The starting design is a nanobody (VHH) directed at a Bacteroidota peptidoglycan/xylan/chitin deacetylase of the PgdA/CDA1 family.

Target sequence: MAYFRPPGWVKRIFPEFIWSFPEETDSVFLTFDDGPIPEITPWVLDQLDFYGAKATFFCLGKNVEMHPEVFQMIKDRGHSVGNHSYSHIKGWGTDSLDYVHDIDLAESLITTNLFRPPYGRIKPSQVHVLKERYKFILWDVLSRDYSWTLSGKGCAKNVLNVVRPGSIIVFHDSKKAEKNLRYALPIVLEGLKAKGYKMKDIRL

Starting nanobody: EVQLVESGGGQVETGGSLRLSCQASGSLSSFDGIAWFRQRPGKEREFVATIFFGSGRTTYGSSVKGRFTISRDNAKSTVYLQMNSLKPEDTAVYYCYAVRGNRHSWGQGTQVTVSS

Predicted structure:
């Protein structure tokens, strides 16, 4: 449930997708979706600083537009940023023009070559249009910090039980995930440090 | 449902100016932003300019920055694109695009032709 191994047919349809960094021997890649959010995102940044960790923040254009100072804090503290669309648009069931141009709006606010599809949902035709501008970053460890039925302790345990060298780990610096995030993230950071992992941002 | 109606397109000589209008149904303050995109012959639609209504920020594509200006008139529920120093490369159908939450709408487009 927390661990993702894409089926072979998904990899064949989407060869551009990065699910993990299997060549890594001692590093993991924390990622945060749906920010920046006042109070929540700065708290995440403080946690990362305490553990000497860097991460990648896949920001919504609408939040960057409303909170440019918090967005700048992410960059000033040495983290990477990525595009997560403007409105959190999903590719499935959405016209491809609407999809691509929502991403273009976010691009006008966020300078990056990293993109993560909201919900992990994008069509091959949309990938074809975007692949010249973006590296597509998915994941192999999902915390599920947004879940109503999973506790913060459960989120932390699921991450720490499945994480491996090169894992891309997803949390959400969002209001929906805040309760679980605030509980789980310190536990995960301490656990990753205790396991000897370096915590790096994604640079490609 | 949001409806967007573009107007102001036409034919102009190189170096000339045009002002496009995008009239929205309802108040502009109800949108996150309104943008212009264009589709040049044989090309994909590309970003031109955006005005965001929450922050008041404007952004521009690199090929039009310094020549085009996006603005608004709240009383008329209208967003404008002032296009100066036009080049043949600016020949395209120009589309108005609006975002409100996770809803998005397109206008029908207006043709701009820049002659040599």

Residues are numbered sequentially along each chain, not by an antibody scheme. All structures and binding effects here come from computation rather than experiment.

The nanobody lies against a mostly helical surface. Its framework residues Phe37, Arg45 and Trp106 gather around the target's His101, joined by Tyr97 of CDR3. In CDR2, Phe52 rests against the target's Glu65, Tyr86 and Leu109, while Ser55 and Thr59 hydrogen-bond to Glu65 and Ser108, respectively. This design is the first lead, and each variant is built on the current lead and compared with it.

## Variant 1: Phe52→Tyr

The binder's Phe52, in CDR2, contacts the target's Glu65, Tyr86 and Leu109. With a hydroxyl added to its ring, predicted affinity worsens sharply. The variant has no reliable bound position, so its contacts cannot be read. The site may lack room or a partner for the hydroxyl.

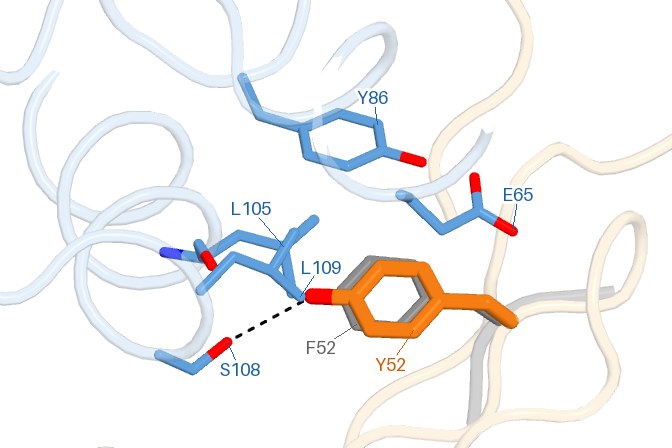
Phe52→Tyr near the target's Glu65, Tyr86 and Leu109, with the old side chain gray, the new one orange and target residues blue. The close-ups each come from a single predicted structure, whose polar contacts are dashed; the text goes by what most predictions agree on, which may be fewer bonds.

## Variant 2: Gly54→Tyr

Gly54, also in the binder's CDR2, only grazes the target's Glu65 and Met66. Tyrosine here is predicted to benefit binding, and this variant becomes the current lead. Tyr54 lies against both residues and hydrogen-bonds to Glu65 through its own backbone, while the binder's Arg57 gains contact with the target's Leu109. The ring probably covers surface that glycine left bare, with methionine's flexible, nonpolar side chain a suitable partner.

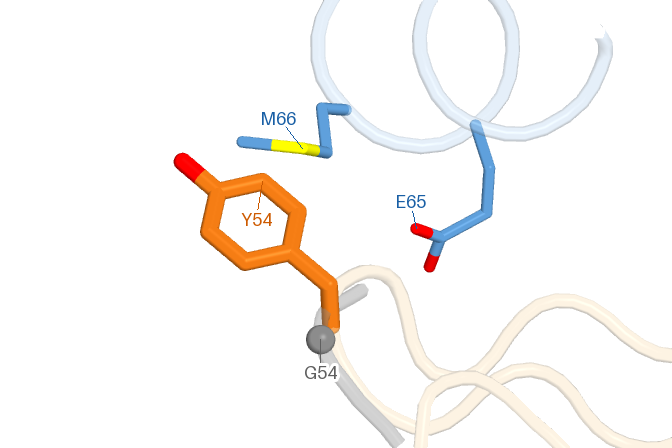
Gly54→Tyr beside the target's Glu65 and Met66.

## Variant 3: Phe52→Met

This mutation trades the binder's ring against the target's Glu65, Tyr86 and Leu109 for a flexible chain. With methionine in place, modelled binding falls steeply, and no dependable pose emerges. Methionine is nonpolar too, so the site seems to need shape as well as hydrophobicity.

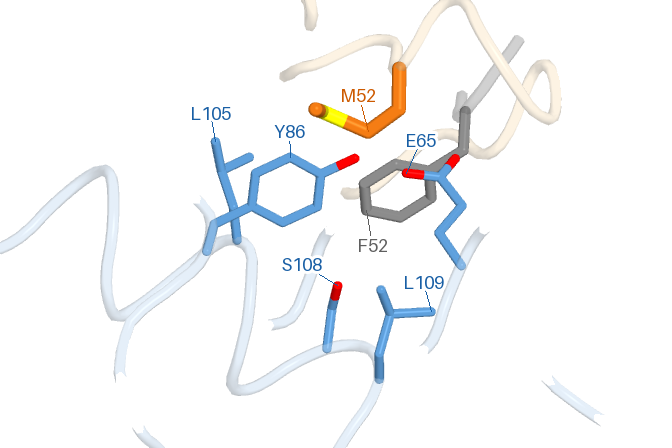
Phe52→Met among the target's Glu65, Tyr86, Leu105 and Leu109.

## Variant 4: Phe53→Tyr

The binder's Phe53, in CDR2, makes only glancing contact with the target's Glu65. Tyrosine yields a looser predicted binder, so the lead stands. Tyr53 has no consistent target contact, and the binder loses both Tyr54's backbone bond to Glu65 and Tyr97's contact with Leu105. Position 53 may matter indirectly, by shaping its loop.

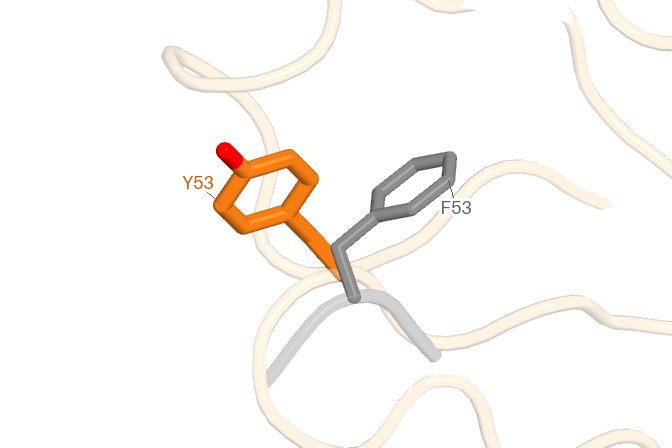
Phe53→Tyr, with no target residue near enough to draw.

## Variant 5: Ala35→Phe

Ala35, in the binder's CDR1, just reaches the target's Leu105. With phenylalanine, the nanobody is expected to grip the target far worse, and it cannot be placed with confidence. A light contact need not mean an empty cavity, and the ring probably crowds the interface.

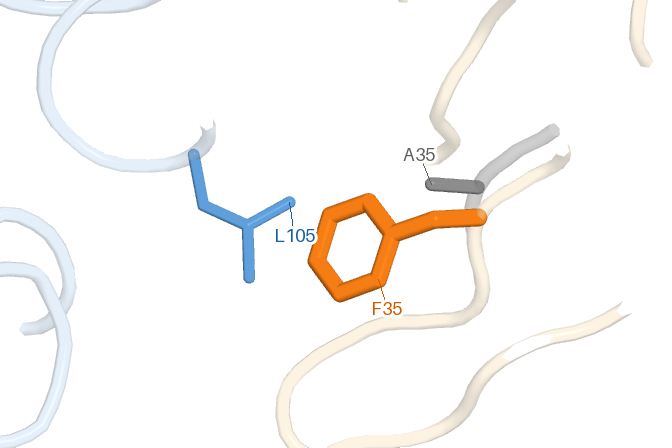
Ala35→Phe next to the target's Leu105.

## Variant 6: Thr59→Met

The binder's Thr59, in CDR2, sits against the target's Ser108 and hydrogen-bonds to it. On changing it to methionine, computed affinity drops sharply. The bound arrangement becomes uncertain. Losing the hydroxyl while adding length plausibly spoils a close, polar fit.

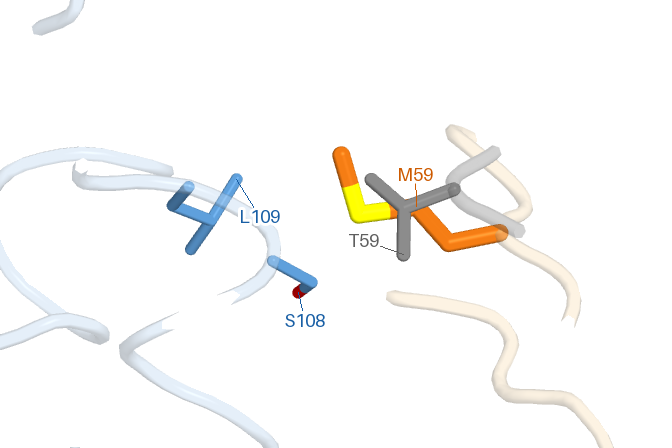
Thr59→Met near the target's Ser108 and Leu109.

## Variant 7: Thr59→Ile

Isoleucine keeps the branched shape of the binder's Thr59 but lacks the hydroxyl that bonds to the target's Ser108. The mutation is predicted to be detrimental. Ile59 contacts Ser108 and Leu109, while contact with the target's Leu105 is gained by Phe52 and lost by Tyr97. The added nonpolar contact apparently does not repay the missing hydrogen bond.

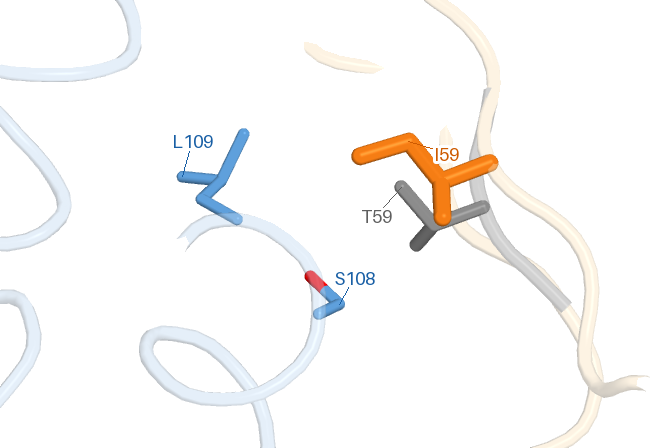
Thr59→Ile alongside the target's Ser108 and Leu109.

## Variant 8: Phe53→Arg

This mutation puts a positive charge on the binder where Phe53 brushes the target's acidic Glu65. With arginine in place, predicted binding falls. There is no trustworthy pose, and hence no evidence of a salt bridge. As with tyrosine, a more polar residue may unsettle the loop.

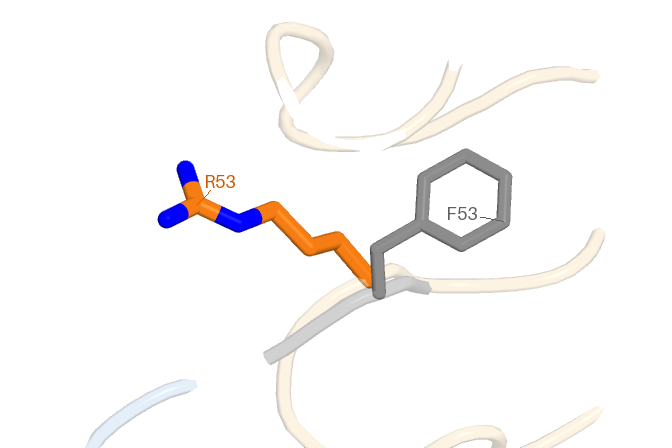
Phe53→Arg, with no target residue close enough to show.

## Variant 9: Asp32→Gly

The binder's Asp32, in CDR1, leans on the target's Tyr86. Removing its side chain gives a looser binder in the model. Gly32 only skims Glu65 and Tyr86. The cost probably comes from lost contact, and perhaps from a more flexible loop.

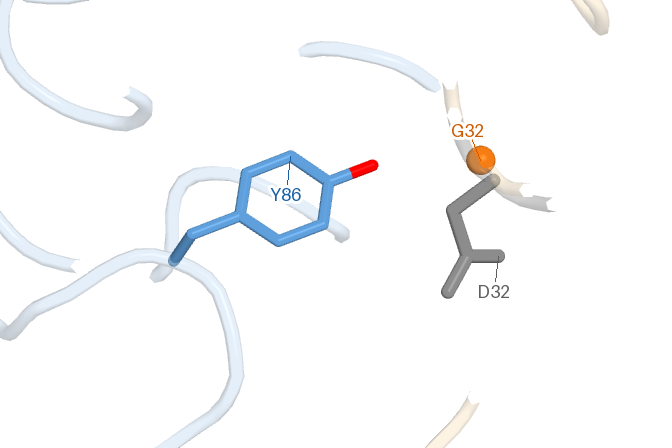
Asp32→Gly by the target's Tyr86.

## Variant 10: Phe52→Glu

Here an acid replaces the binder's ring beside the target's Glu65, Tyr86 and Leu109. The predicted grip is much worse, with no well-defined complex. Beyond the loss of the ring, a carboxylate would likely be costly to bury near Leu109 and be repelled by Glu65.

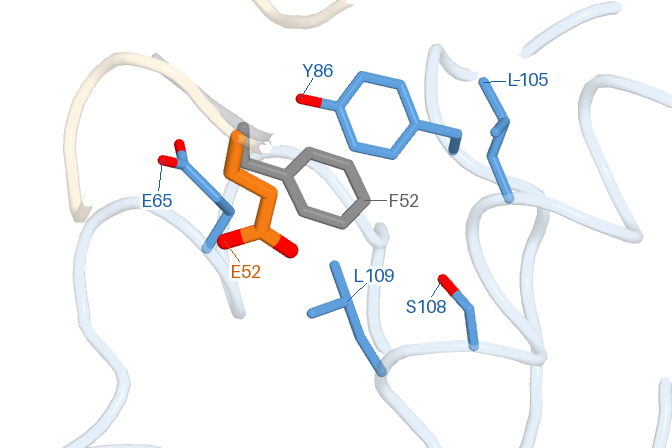
Phe52→Glu laid onto the earlier design's pose, near the target's Glu65, Tyr86 and Leu109.

## Variant 11: Thr59→Ser

Serine retains a hydroxyl like the one the binder's Thr59 offers to the target's Ser108, but drops the methyl group. Predicted affinity worsens. Ser59 makes only faint contact with Ser108, and the hydrogen bond is gone. Threonine's methyl may both fill space and hold the hydroxyl in position.

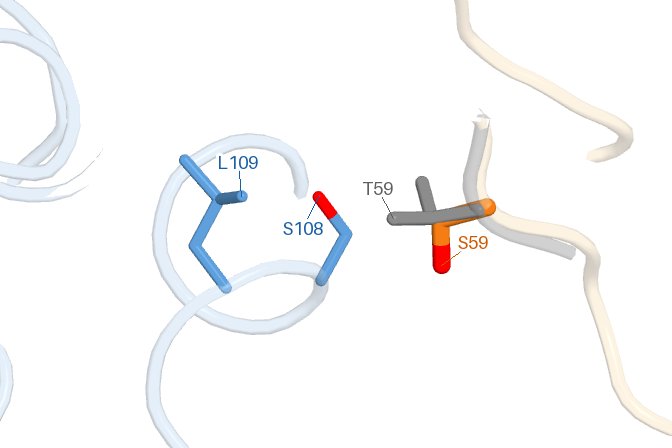
Thr59→Ser near the target's Ser108 and Leu109.

## Variant 12: Phe52→Leu

Leucine offers branched, nonpolar bulk where the binder's Phe52 meets the target's Glu65, Tyr86 and Leu109. It is predicted to be highly detrimental, and the nanobody finds no convincing placement. Together with methionine, this suggests that aliphatic chains cannot reproduce the fit of a flat ring.

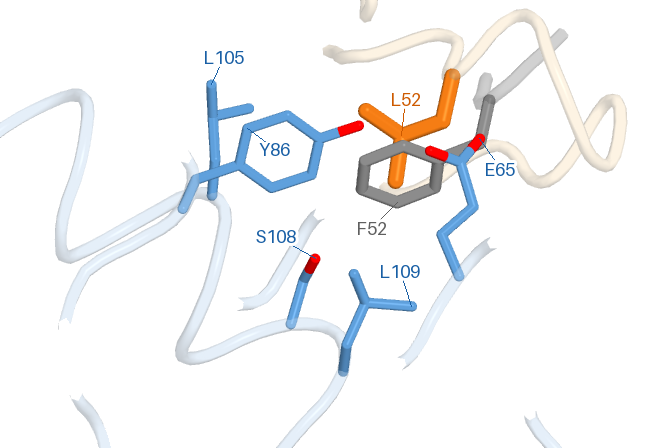
Phe52→Leu among the target's Glu65, Tyr86, Leu105 and Leu109.

## Variant 13: Ala35→His

The binder's Ala35, in slight contact with the target's Leu105, now becomes a small polar ring. With histidine in place, computed binding falls. His35 does settle against Leu105, but the binder's Val99 loses the target's Tyr86, and its His104 loses a hydrogen bond to Asp102. Bulk here seems to displace CDR3, which would also fit the larger penalty for phenylalanine.

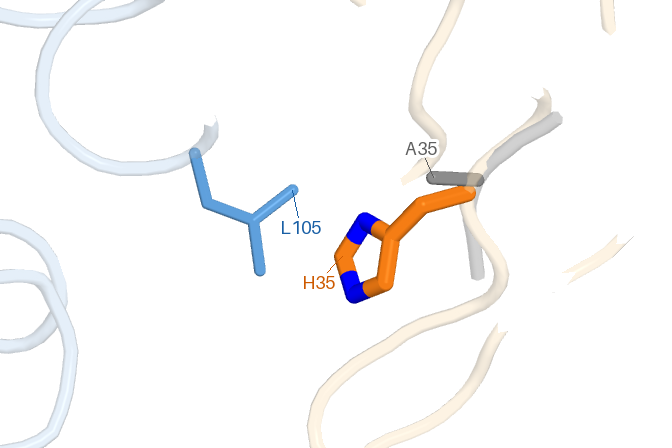
Ala35→His next to the target's Leu105.

## Variant 14: Phe52→Arg

This mutation places a long, positive side chain where the binder's ring touches the target's Glu65, Tyr86 and Leu109. It yields a far looser predicted binder whose pose is unresolved. Any attraction to Glu65 apparently fails to make up for the ring's fit.

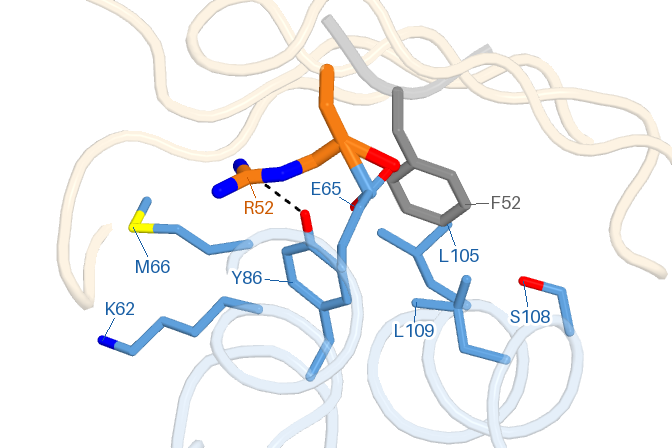
Phe52→Arg amid target residues including Lys62, Glu65, Tyr86 and Leu109.

## Variant 15: Thr59→Leu

Leucine is larger than the binder's Thr59 and cannot form its hydrogen bond to the target's Ser108. The nanobody is expected to hold the target much less well, and no secure pose is found. Leucine and methionine both reach farther than isoleucine, which may explain their heavier penalties.

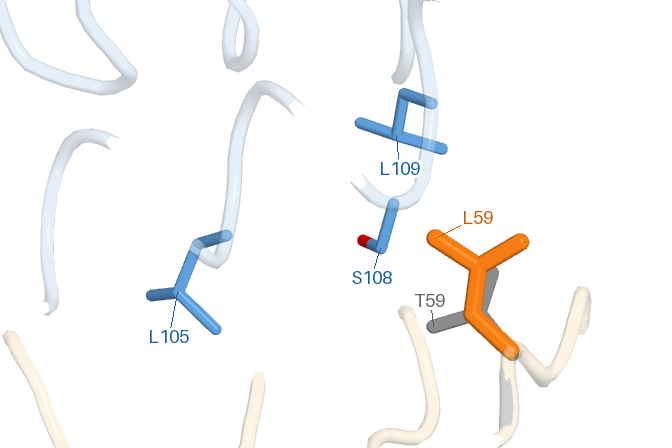
Thr59→Leu laid onto the earlier design's pose, near the target's Leu105, Ser108 and Leu109.

## Variant 16: Asn102→Gln

The binder's Asn102, in CDR3, lies at the edge of contact with Ser87 in a target loop. With glutamine, predicted affinity improves, and this variant becomes the current lead, retaining Tyr54. Gln102 rests against Ser87 and hydrogen-bonds to the backbone of Ser87 and His88. The extra methylene probably brings the same amide chemistry within reach of the loop.

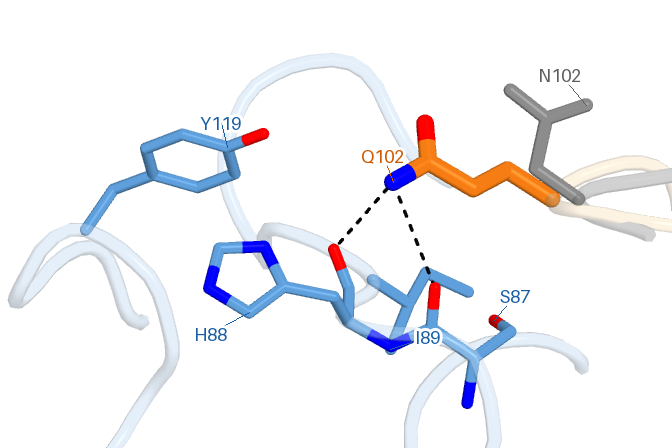
Asn102→Gln beside the target's Ser87, His88, Ile89 and Tyr119.

## Variant 17: Tyr97→His

In the current lead, Tyr97 of CDR3 contacts the target's His101 and Leu105 and hydrogen-bonds to the backbone of Asp98 and Asp102. Histidine is predicted to be beneficial, and it joins Tyr54 and Gln102 in a new lead. Yet His97 only brushes Leu105. The binder's Phe37, Arg45 and His104 also lose contact with the target's Leu105, His101 and Ile89, respectively. These contacts do not explain the gain.

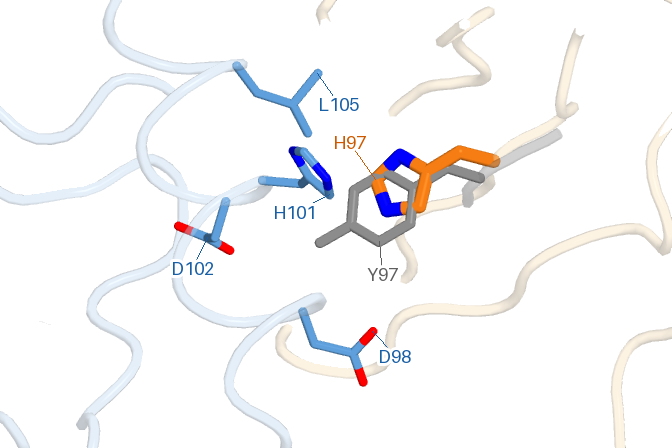
Tyr97→His near the target's Asp98, His101, Asp102 and Leu105.

## Variant 18: Arg57→Pro

The binder's Arg57, in CDR2, lies against the target's Leu109. With proline in place, modelled binding falls, and the lead is unchanged. Pro57 contacts the target's Glu65 instead, while the binder's Ser55 gains a hydrogen bond to that residue's backbone but loses its close fit against it. Proline probably reshapes the loop and cannot match arginine's reach to Leu109.

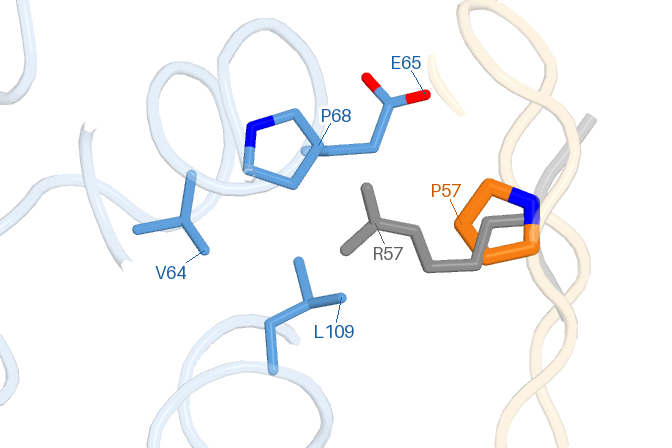
Arg57→Pro among the target's Val64, Glu65, Pro68 and Leu109.

The best design overall is variant 17, carrying Gly54→Tyr + Asn102→Gln + Tyr97→His. It is predicted to bind far better than the starting nanobody, though confidence in its interface is moderate.

Final nanobody: EVQLVESGGGQVETGGSLRLSCQASGSLSSFDGIAWFRQRPGKEREFVATIFFYSGRTTYGSSVKGRFTISRDNAKSTVYLQMNSLKPEDTAVYYCHAVRGQRHSWGQGTQVTVSS

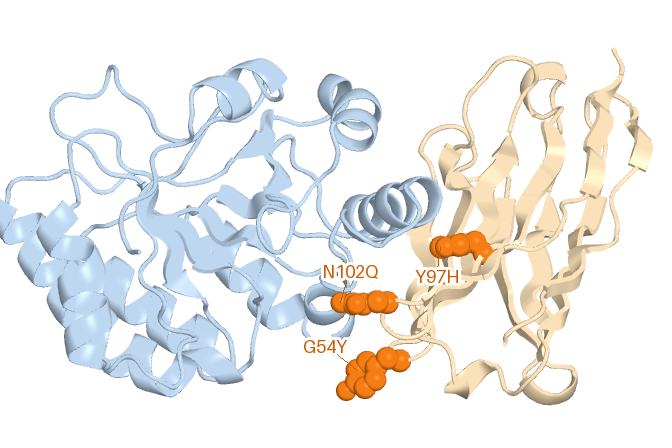
The whole final complex, with the target pale blue, the binder pale orange and the side chains that differ from the start as orange spheres.

For this target, the predictions favor a CDR2 fitted closely to Glu65, Met66, Tyr86, Ser108 and Leu109. On the binder, that means phenylalanine at 52, where every replacement tried is heavily penalized, and threonine at 59, which combines a hydroxyl with a compact branch. Tyr54 covers Met66 and joins Ser55 in bonding to Glu65, while Arg57 reaches Leu109.

Elsewhere, the models favor glutamine at binder position 102 for the backbone of the target's Ser87 and His88, and histidine at 97 for reasons that remain unclear. Asp32 is worth keeping, as it contacts Tyr86 and, in the final model, forms a salt bridge with Lys62. The binder's Phe37 and Trp106 cover the target's His101, Thr50 and Val99 meet Leu105, and His104 bonds to Asp102, although these positions go untested.

The predictions argue against rings at binder position 35, more polar residues at 53, glycine at 32 and proline at 57. Added reach is favored at the lightly engaged positions 54 and 102, but not where it appears to disturb neighboring contacts.